Mutating a minibinder against a Paenibacillus OmpR/PhoB-type domain

The target, an OmpR/PhoB-type domain-containing protein from Paenibacillus: MNEHKIYLRENCFIDFKKSIFMKKDLPCALTQNEIRLLELLTANSGQIVTYTALLAIFYDEIESRNLHVHMSRLRKKIEEVPRKPINLLSVRGIGYILVVQDPEIQRCAK

The starting binder, a 77-residue minibinder: SNRLVQEMFASIVTSLGSELEKMSEEELEDLAEVVVFAERRRIERESGVSEEEFDREKLRYERELAAMLREYKAKNQ

Folding the sequences together gives this model.
């Protein structure tokens, strides 16, 4: 059915069932808002998700200025160097892209 | 190569569609740079793509993608 583990890079994955990000061997809890954002971003991995699309999943619960705060917090959890992101990329004025690891490459890298 | 740029362009059009018509030329250039960067990260994990060739041609890909986006925007105004 749905993958509940999605790798962003070697040994770093989102576990949607447990609501955690595993950074190598270190689990980091994800809030419900972070999970909702990651669900949309991973479903559109490698493609731009506009601010409008991202905000729509919150049904008026989050304003656009708060979206960037949530993305900054998410980067602190998932990026090796939050100031130099490689997975959660910003397209200024437009939206965000999440780059994930190809599942086939995950198996071969082991 | 031209195939990579065409694939990136097609993906952007699929994702954004009419949103592209609202973007300034500076925003389209920034978009091209981010998309090429994202593609570079993707191919690190995919066999059959030459990372050295990509790195050598990066600026050309960015310029070509931006030009295609500007042309698309112009045709839809």
């Amino acid at each position: 059915m749905n993958e509940h583990k999605i790798y962003l890079r070697e040994n770093c994955f989102i576990d949607f069932k447990k609501s955690i990000f595993m950074k190598k061997d270190l689990p980091c809890a994800l809030t419900q808002n972070e999970i909702r954002l990651l669900e949309l971003l991973t479903a559109n991995s490698g493609q731009i998700v506009t601010y409008t699309a991202l905000l729509a999943i919150f049904y008026d619960e989050i304003e656009s200025r708060n979206l960037h705060v949530h993305m900054s917090r998410l980067r602190k959890k998932i990026e090796e160097v939050p100031r130099k992101p490689i997975n959660l990329l910003s397209v200024r004025g437009i939206g965000y892209i999440l780059v994930v690891q190809d599942p086939e490459i995950q198996r071969c890298a082991k | 190569s031209n195939r990579l740029v065409q694939e990136m362009f097609a993906s952007i059009v699929t994702s954004l569609g009419s949103e592209l018509e609202k973007m300034s030329e500076e925003e389209l250039e920034d978009l091209a740079e981010v998309v090429v960067f994202a593609e570079r990260r993707r191919i690190e994990r995919e066999s059959g793509v030459s990372e050295e060739e990509f790195d050598r041609e990066k600026l050309r890909y960015e310029r070509e993608l931006a030009a295609m986006l500007r042309e698309y925007k112009a045709k839809n105004q």

The site is a largely hydrophobic stretch of the target, comprising Ile48 and Ile86 in loops, Leu89, Val91, Ile94 and Ile97 in strands, and Ile105 in a helix. The binder faces it mainly with helices 1 and 3. Every structure and outcome here is computed, and none has been confirmed by experiment. Each trial mutates the template, meaning the best binder so far, and is compared with it.

1. Leu16 in helix 1 rests on target Ile48 and Ile94. In helix 3, Phe37 covers target Ile86 and Leu89, and Arg45 meets target Ile105. Do Leu16Phe, Phe37His and Arg45Asn give the target a stronger predicted partner? Result: No, a far weaker one, and the template stays. The variant has no reliable placement on the target. Three contacting side chains change together, so none can be blamed alone.

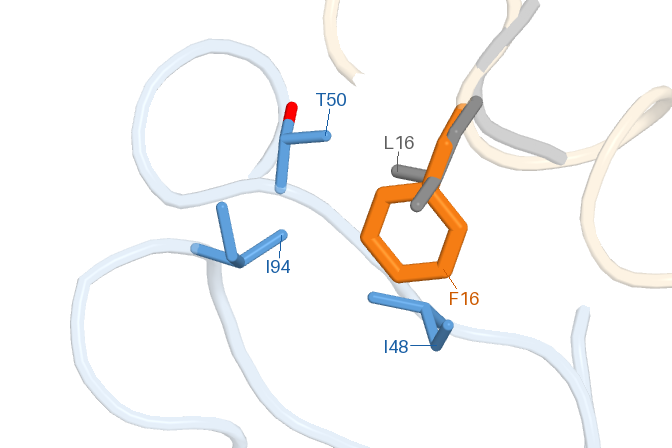
Leu16Phe laid onto the earlier pose by target Ile48, Thr50 and Ile94, with the old side chain gray, the new one orange and target residues blue. Each close-up shows one of several predicted models, with close polar atoms joined by dashes; the text counts only contacts that most of the models share.

2. Val34 in helix 3 touches target Leu89 and Val91. How does predicted binding shift, if at all, with Val34Pro? Result: It hardly shifts, and the template keeps valine. Proline holds only Val91, which binder Leu31 releases, while binder Ser15 and Val35 settle against target Ile48. These gains and losses may cancel.

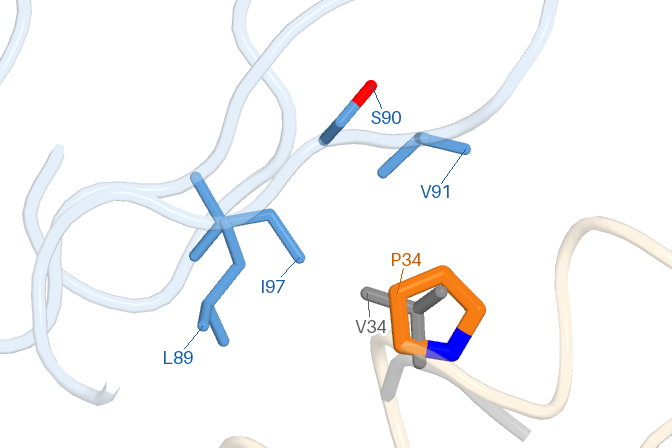
Val34Pro with target Leu89, Ser90, Val91 and Ile97.

3. Arg45 lies against target Ile105. Does Arg45Asp favour binding or disfavour it in the model? Result: It disfavours it, and arginine stays. No dependable pose emerges. Aspartate is probably too short to cover the isoleucine, and its negative charge may sit badly near acidic target residues such as Asp102.

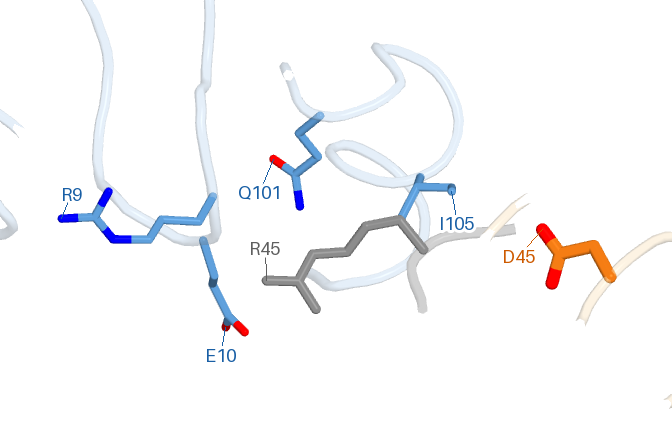
Arg45Asp laid onto the earlier pose by target Arg9, Glu10, Gln101 and Ile105.

4. Ser15 in helix 1 grazes target Gln47 and Ile48, Glu27 in helix 3 brushes target Gly93, and Val34 touches target Leu89 and Val91. What do Ser15Gln, Glu27Arg and Val34Pro do to predicted affinity? Result: They raise it greatly, and all three enter the template. Gln15 lies along Gln47 and Ile48 and hydrogen-bonds to the Ile48 backbone, Arg27 bonds to the Gly93 backbone, and Pro34 sits on Val91.

Elsewhere, binder Ala38 meets target Ile97 and binder Arg40 bonds to the target's Ile86 backbone. Binder Leu31 leaves target Ile48 and Val91, and binder Arg41 leaves Ile86. Since proline alone changed little, the gain probably needs at least one of the longer polar side chains.

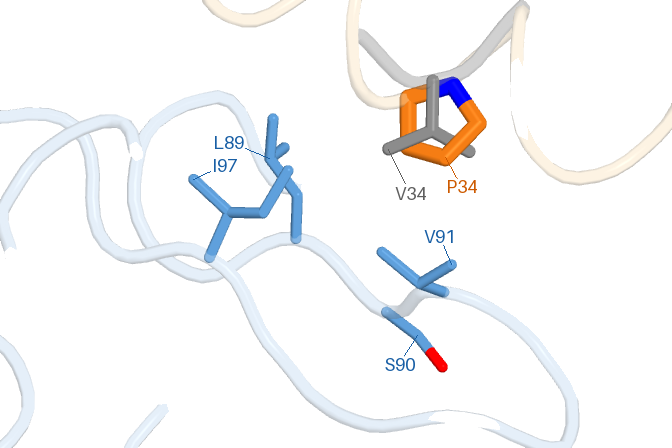
Val34Pro with target Leu89, Ser90, Val91 and Ile97.

5. Asp30 in helix 3 forms a salt bridge with target Arg92. Would you expect Asp30Glu to destabilise the complex? Result: Yes, it is predicted to be much less stable, so aspartate stays. Glutamate keeps the bridge, while binder Arg27 moves its hydrogen bond from the target's Gly93 backbone to that of Arg92. The extra methylene may strain the fit, but the contacts do not explain so large a loss.

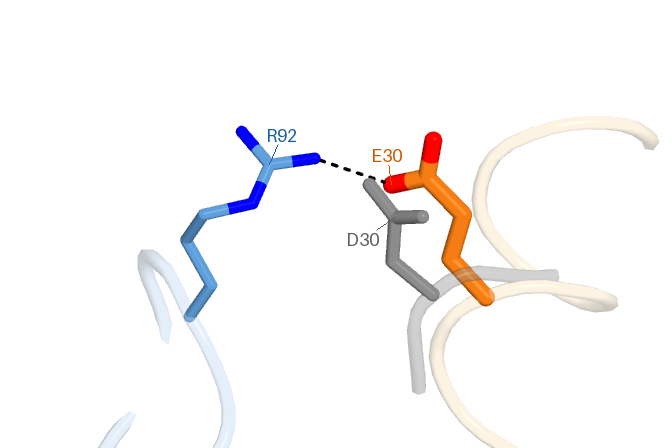
Asp30Glu with target Arg92.

6. Phe37 spans target Ile86 and Leu89. How would Phe37Leu change modelled engagement with the target? Result: It weakens engagement, and the template is unchanged. Leucine reaches only Leu89, and binder Arg40 loses its bond to the Ile86 backbone. Being hydrophobic seems insufficient here, as covering both residues probably takes a broad ring.

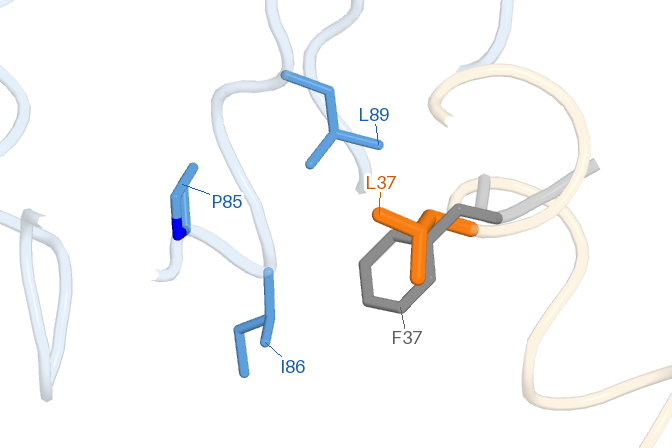
Phe37Leu with target Pro85, Ile86 and Leu89.

7. Ser11 in helix 1 makes light contact with target Gln47. Is the Ser11Pro variant a stronger partner in the prediction? Result: No, a much weaker one, and serine stays. The model cannot place it with confidence. Proline lacks the amide hydrogen that a helix uses, so it may distort the segment carrying Gln15 and Leu16.

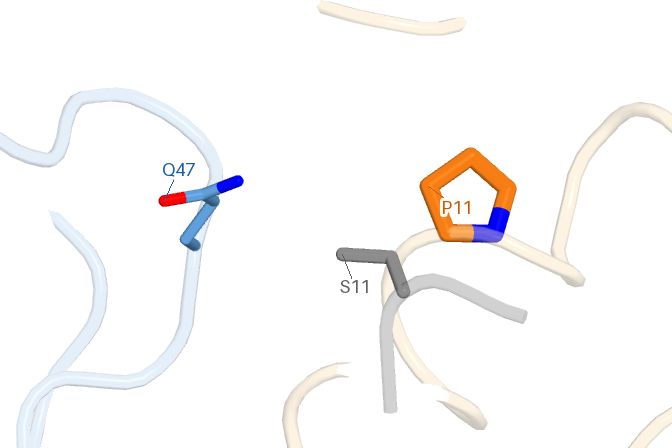
Ser11Pro laid onto the earlier pose by target Gln47.

8. Leu31 in helix 3 now leans on target Ile94. Which way, if any, does computed binding move with Leu31Phe? Result: It moves sharply downward, and leucine is kept. No trustworthy pose is found. A rigid, larger ring probably does not fit the space beside Ile94.

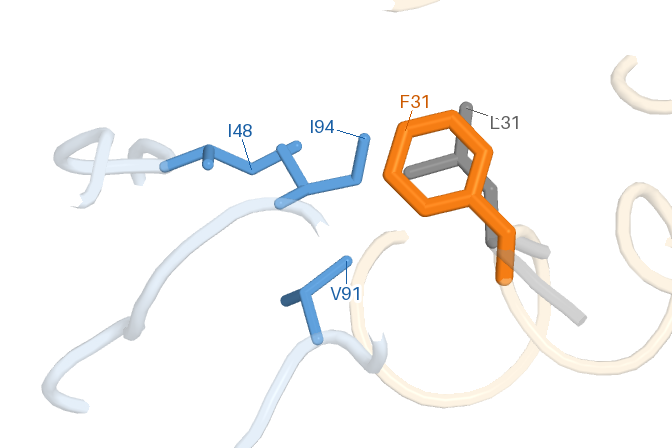
Leu31Phe with target Ile48, Val91 and Ile94.

9. Gln15 lies along target Gln47 and Ile48 and bonds to the Ile48 backbone. Is the reversion Gln15Ser predicted to favour binding or disfavour it? Result: It strongly disfavours it, so glutamine stays. The pose becomes uncertain, presumably because serine is too short to make the same contacts. This isolates one part of trial 4: Arg27 and Pro34 do not sustain that predicted gain without Gln15.

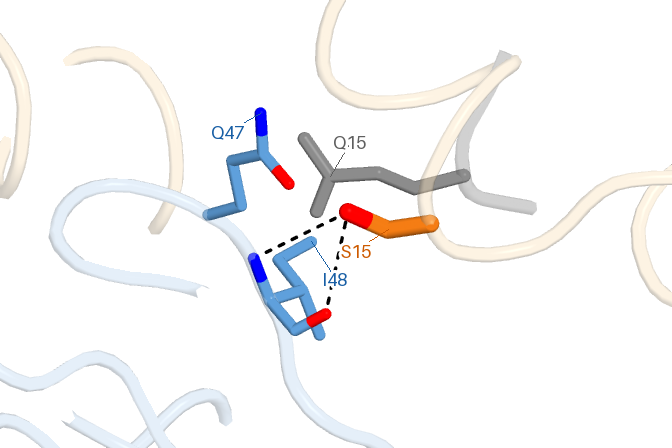
Gln15Ser with target Gln47 and Ile48.

10. Glu39 in helix 3 has no lasting contact with the target. What does Glu39Gln do to computed affinity? Result: It raises it, and Gln39 joins the template. Glutamine only skims target Gly46, while binder Arg27 and Arg40 lose their bonds to the target backbone. The contacts do not account for the gain, though removing a negative charge at the interface edge may help.

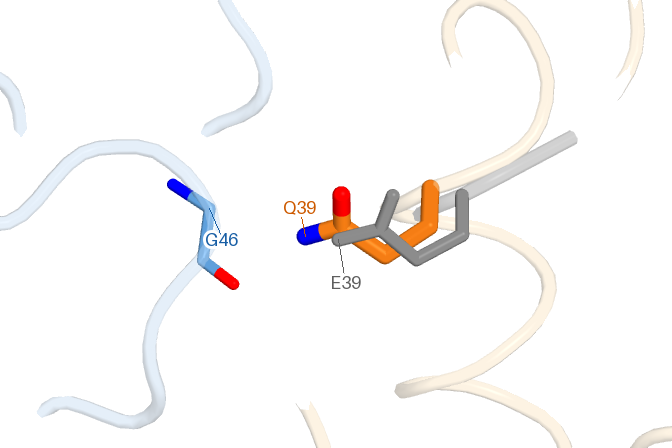
Glu39Gln with target Gly46.

11. Phe37 still covers target Ile86 and Leu89. Should Phe37His be expected to destabilise the complex? Result: Yes, the predicted destabilisation is large, and phenylalanine stays. Histidine keeps Leu89 but loses Ile86, as leucine did. Its smaller, more polar ring is likely a poor match for two aliphatic side chains.

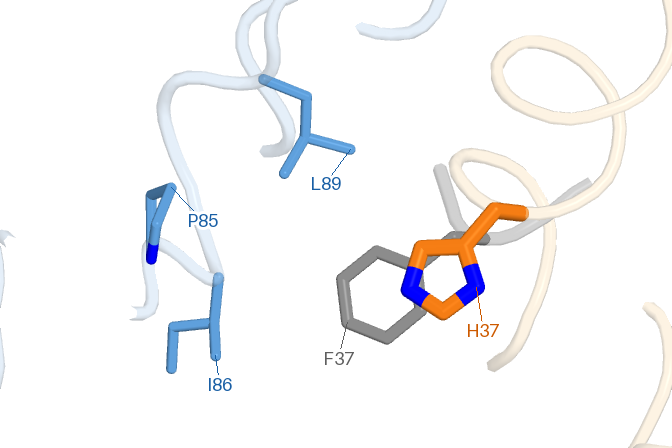
Phe37His with target Pro85, Ile86 and Leu89.

12. Pro34 sits on target Val91. How does Pro34Glu alter predicted engagement? Result: It weakens it greatly, and proline is retained. Glutamate still touches Val91 and binder Gln15 bonds to the target's Ile48 backbone, but binder Val35 comes away from Ile48. Valine and proline are both compact and nonpolar, so the likely cost is a longer, charged group pressed against a hydrophobic strand.

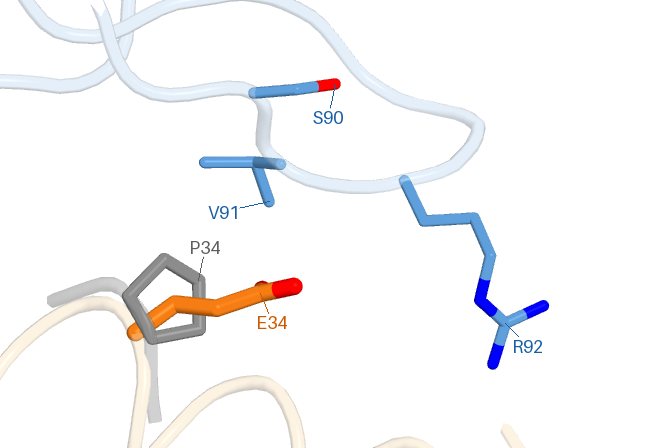
Pro34Glu with target Ser90, Val91 and Arg92.

13. Ser11 touches target Gln47, Pro34 touches target Val91, and Ala38 in helix 3 touches target Ile97. Do Ser11Ala, Pro34Ala and Ala38Arg make a stronger modelled partner? Result: No, a far weaker one, and none is kept. The binder has no convincing placement. Arginine may be too bulky where alanine met Ile97, but its effect cannot be separated from the other two.

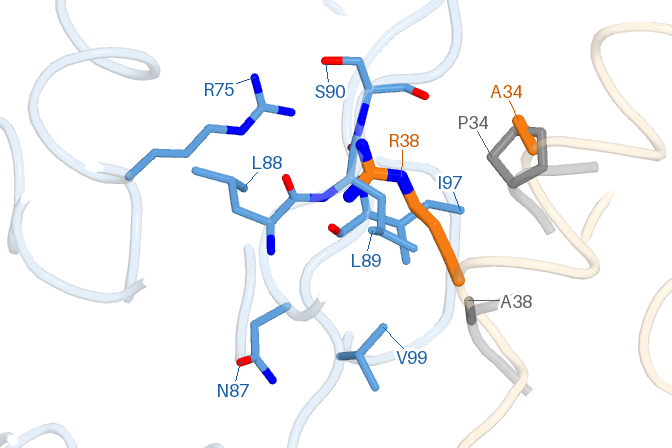
Ala38Arg and Pro34Ala laid onto the earlier pose by target Leu89, Ser90, Ile97, Val99 and nearby residues.

14. Phe37 covers target Ile86 and Leu89, Gln39 skims target Gly46, and Arg45 has no stable contact in this template. How does predicted binding respond to Phe37Gln, Gln39Asn and Arg45Tyr? Result: It falls steeply, and the template stands. Gln37 reaches only Leu89, and Asn39 still skims Gly46. Tyr45 lies against target Arg107 and Cys108 and hydrogen-bonds to Arg107. Uncovering Ile86 fits the earlier losses at position 37, although this trial does not isolate the cause.

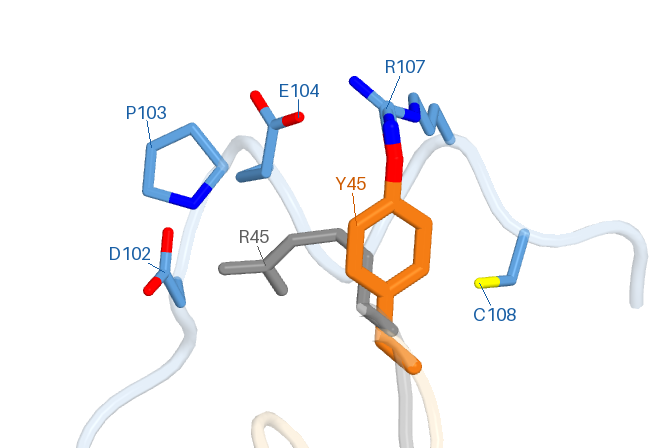
Arg45Tyr with target Asp102, Pro103, Glu104, Arg107 and Cys108.

15. Glu19 in helix 2 makes no regular target contact, Pro34 rests on target Val91, and Phe37 on target Ile86 and Leu89. Does the model have Glu19Pro, Pro34Ala and Phe37Arg favouring binding or disfavouring it? Result: They disfavour it heavily, and all are dropped. No pose is well supported. A charge on the hydrophobic patch, a smaller residue on Val91 or a disturbed helix 2 could each contribute.

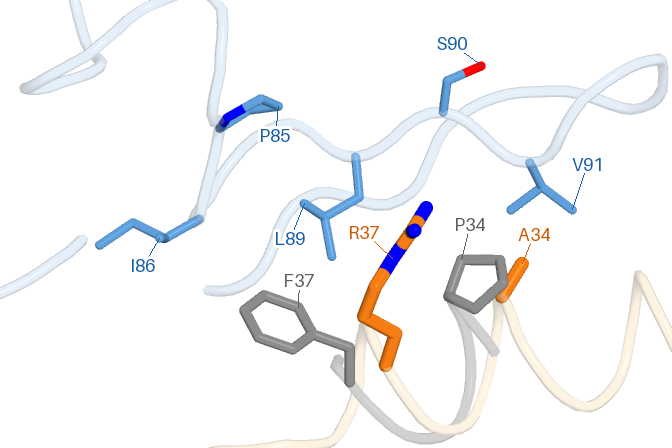
Pro34Ala and Phe37Arg with target Pro85, Ile86, Leu89, Ser90 and Val91.

16. In helix 3, Val35 touches target Ile48, Phe37 covers target Ile86 and Leu89, and Arg41 has no persistent contact. What happens to predicted affinity with Val35Leu, Phe37Trp and Arg41Gln? Result: It is reduced, and the template stays. Leu35 and Trp37 keep their predecessors' partners. Gln41 bonds to the backbone of target Val100 and Asp102 and lies against Gln101, Asp102 and Ile105. At target Ile48, binder Ile12 gains contact and Gln15 bonds to the backbone, while Leu16 loses contact. These changes do not clearly explain the decline, though the two bulkier side chains may shift the fit.

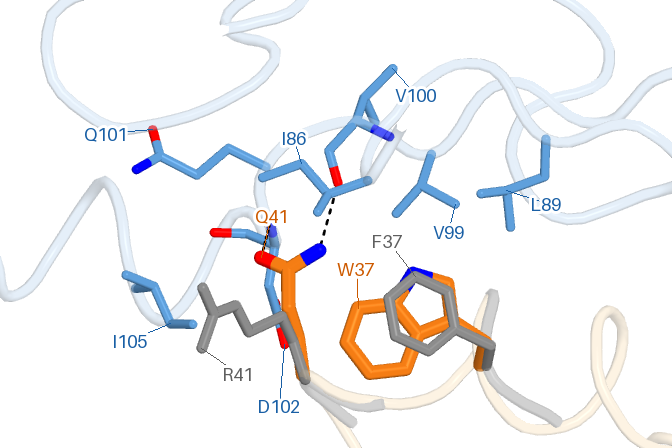
Arg41Gln and Phe37Trp with target Ile86, Leu89, Val100, Gln101, Asp102 and Ile105.

17. Met23, in a binder loop, rests on target Ile94, Phe37 covers target Ile86 and Leu89, and Arg41 again has no steady partner. Would you expect Met23Leu, Phe37Tyr and Arg41Asp to destabilise the complex? Result: No, it is predicted to be stabilised, and all three are adopted. Leu23 only grazes Ile94, Tyr37 covers both Ile86 and Leu89, and Asp41 meets target Ile105. Binder Arg40 now lies against Ile86 and bonds to its backbone. Tyrosine preserves the six-membered ring that seems to suit this patch, but no single mutation can be credited.

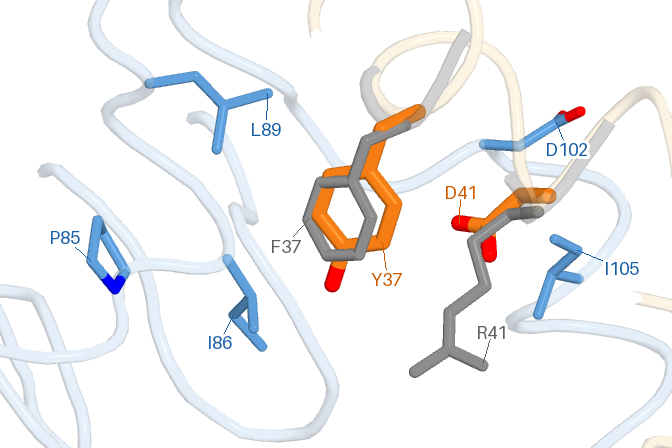
Phe37Tyr and Arg41Asp with target Pro85, Ile86, Leu89, Asp102 and Ile105.

The best design comes from trial 17 and carries Ser15Gln, Met23Leu, Glu27Arg, Val34Pro, Phe37Tyr, Glu39Gln and Arg41Asp. It is predicted to bind far better than the starting binder, with a confidently modelled interface.

Its sequence: SNRLVQEMFASIVTQLGSELEKLSEERLEDLAEPVVYAQRDRIERESGVSEEEFDREKLRYERELAAMLREYKAKNQ

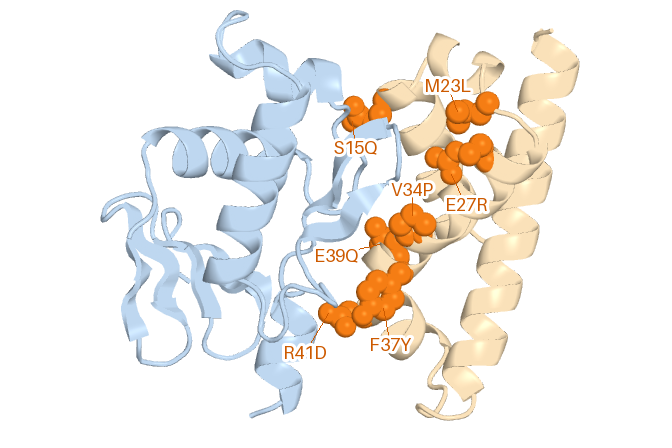
The whole final complex, with the target pale blue, the binder pale orange and side chains that differ from the start as orange spheres.

The predictions favour a binder that covers the target's hydrophobic residues with closely sized side chains. Position 37 prefers phenylalanine or tyrosine across target Ile86 and Leu89. Position 34 suits a compact nonpolar residue on target Val91, and position 31 prefers leucine to phenylalanine beside target Ile94. In the final model, binder Leu16 and Val35 cover target Ile48, and Ala38 meets target Ile97.

Around this core, the predictions favour glutamine at 15, which ends up hydrogen-bonded to target Gln47, aspartate rather than glutamate at 30 near target Arg92, and glutamine rather than glutamate at 39. Arginine at 45 finishes in a salt bridge with target Asp102. Binder Arg27 and Arg40 bond to the target backbone at Arg92 and Ile86, and Asp41 touches Ile105, though their separate contributions are untested.

The predictions argue against smaller or strongly polar side chains at 37, glutamate at 34, serine at 15, aspartate at 45 and proline at 11. They also give no reason to count on added contacts alone, since variants that reached new target residues could still fare worse.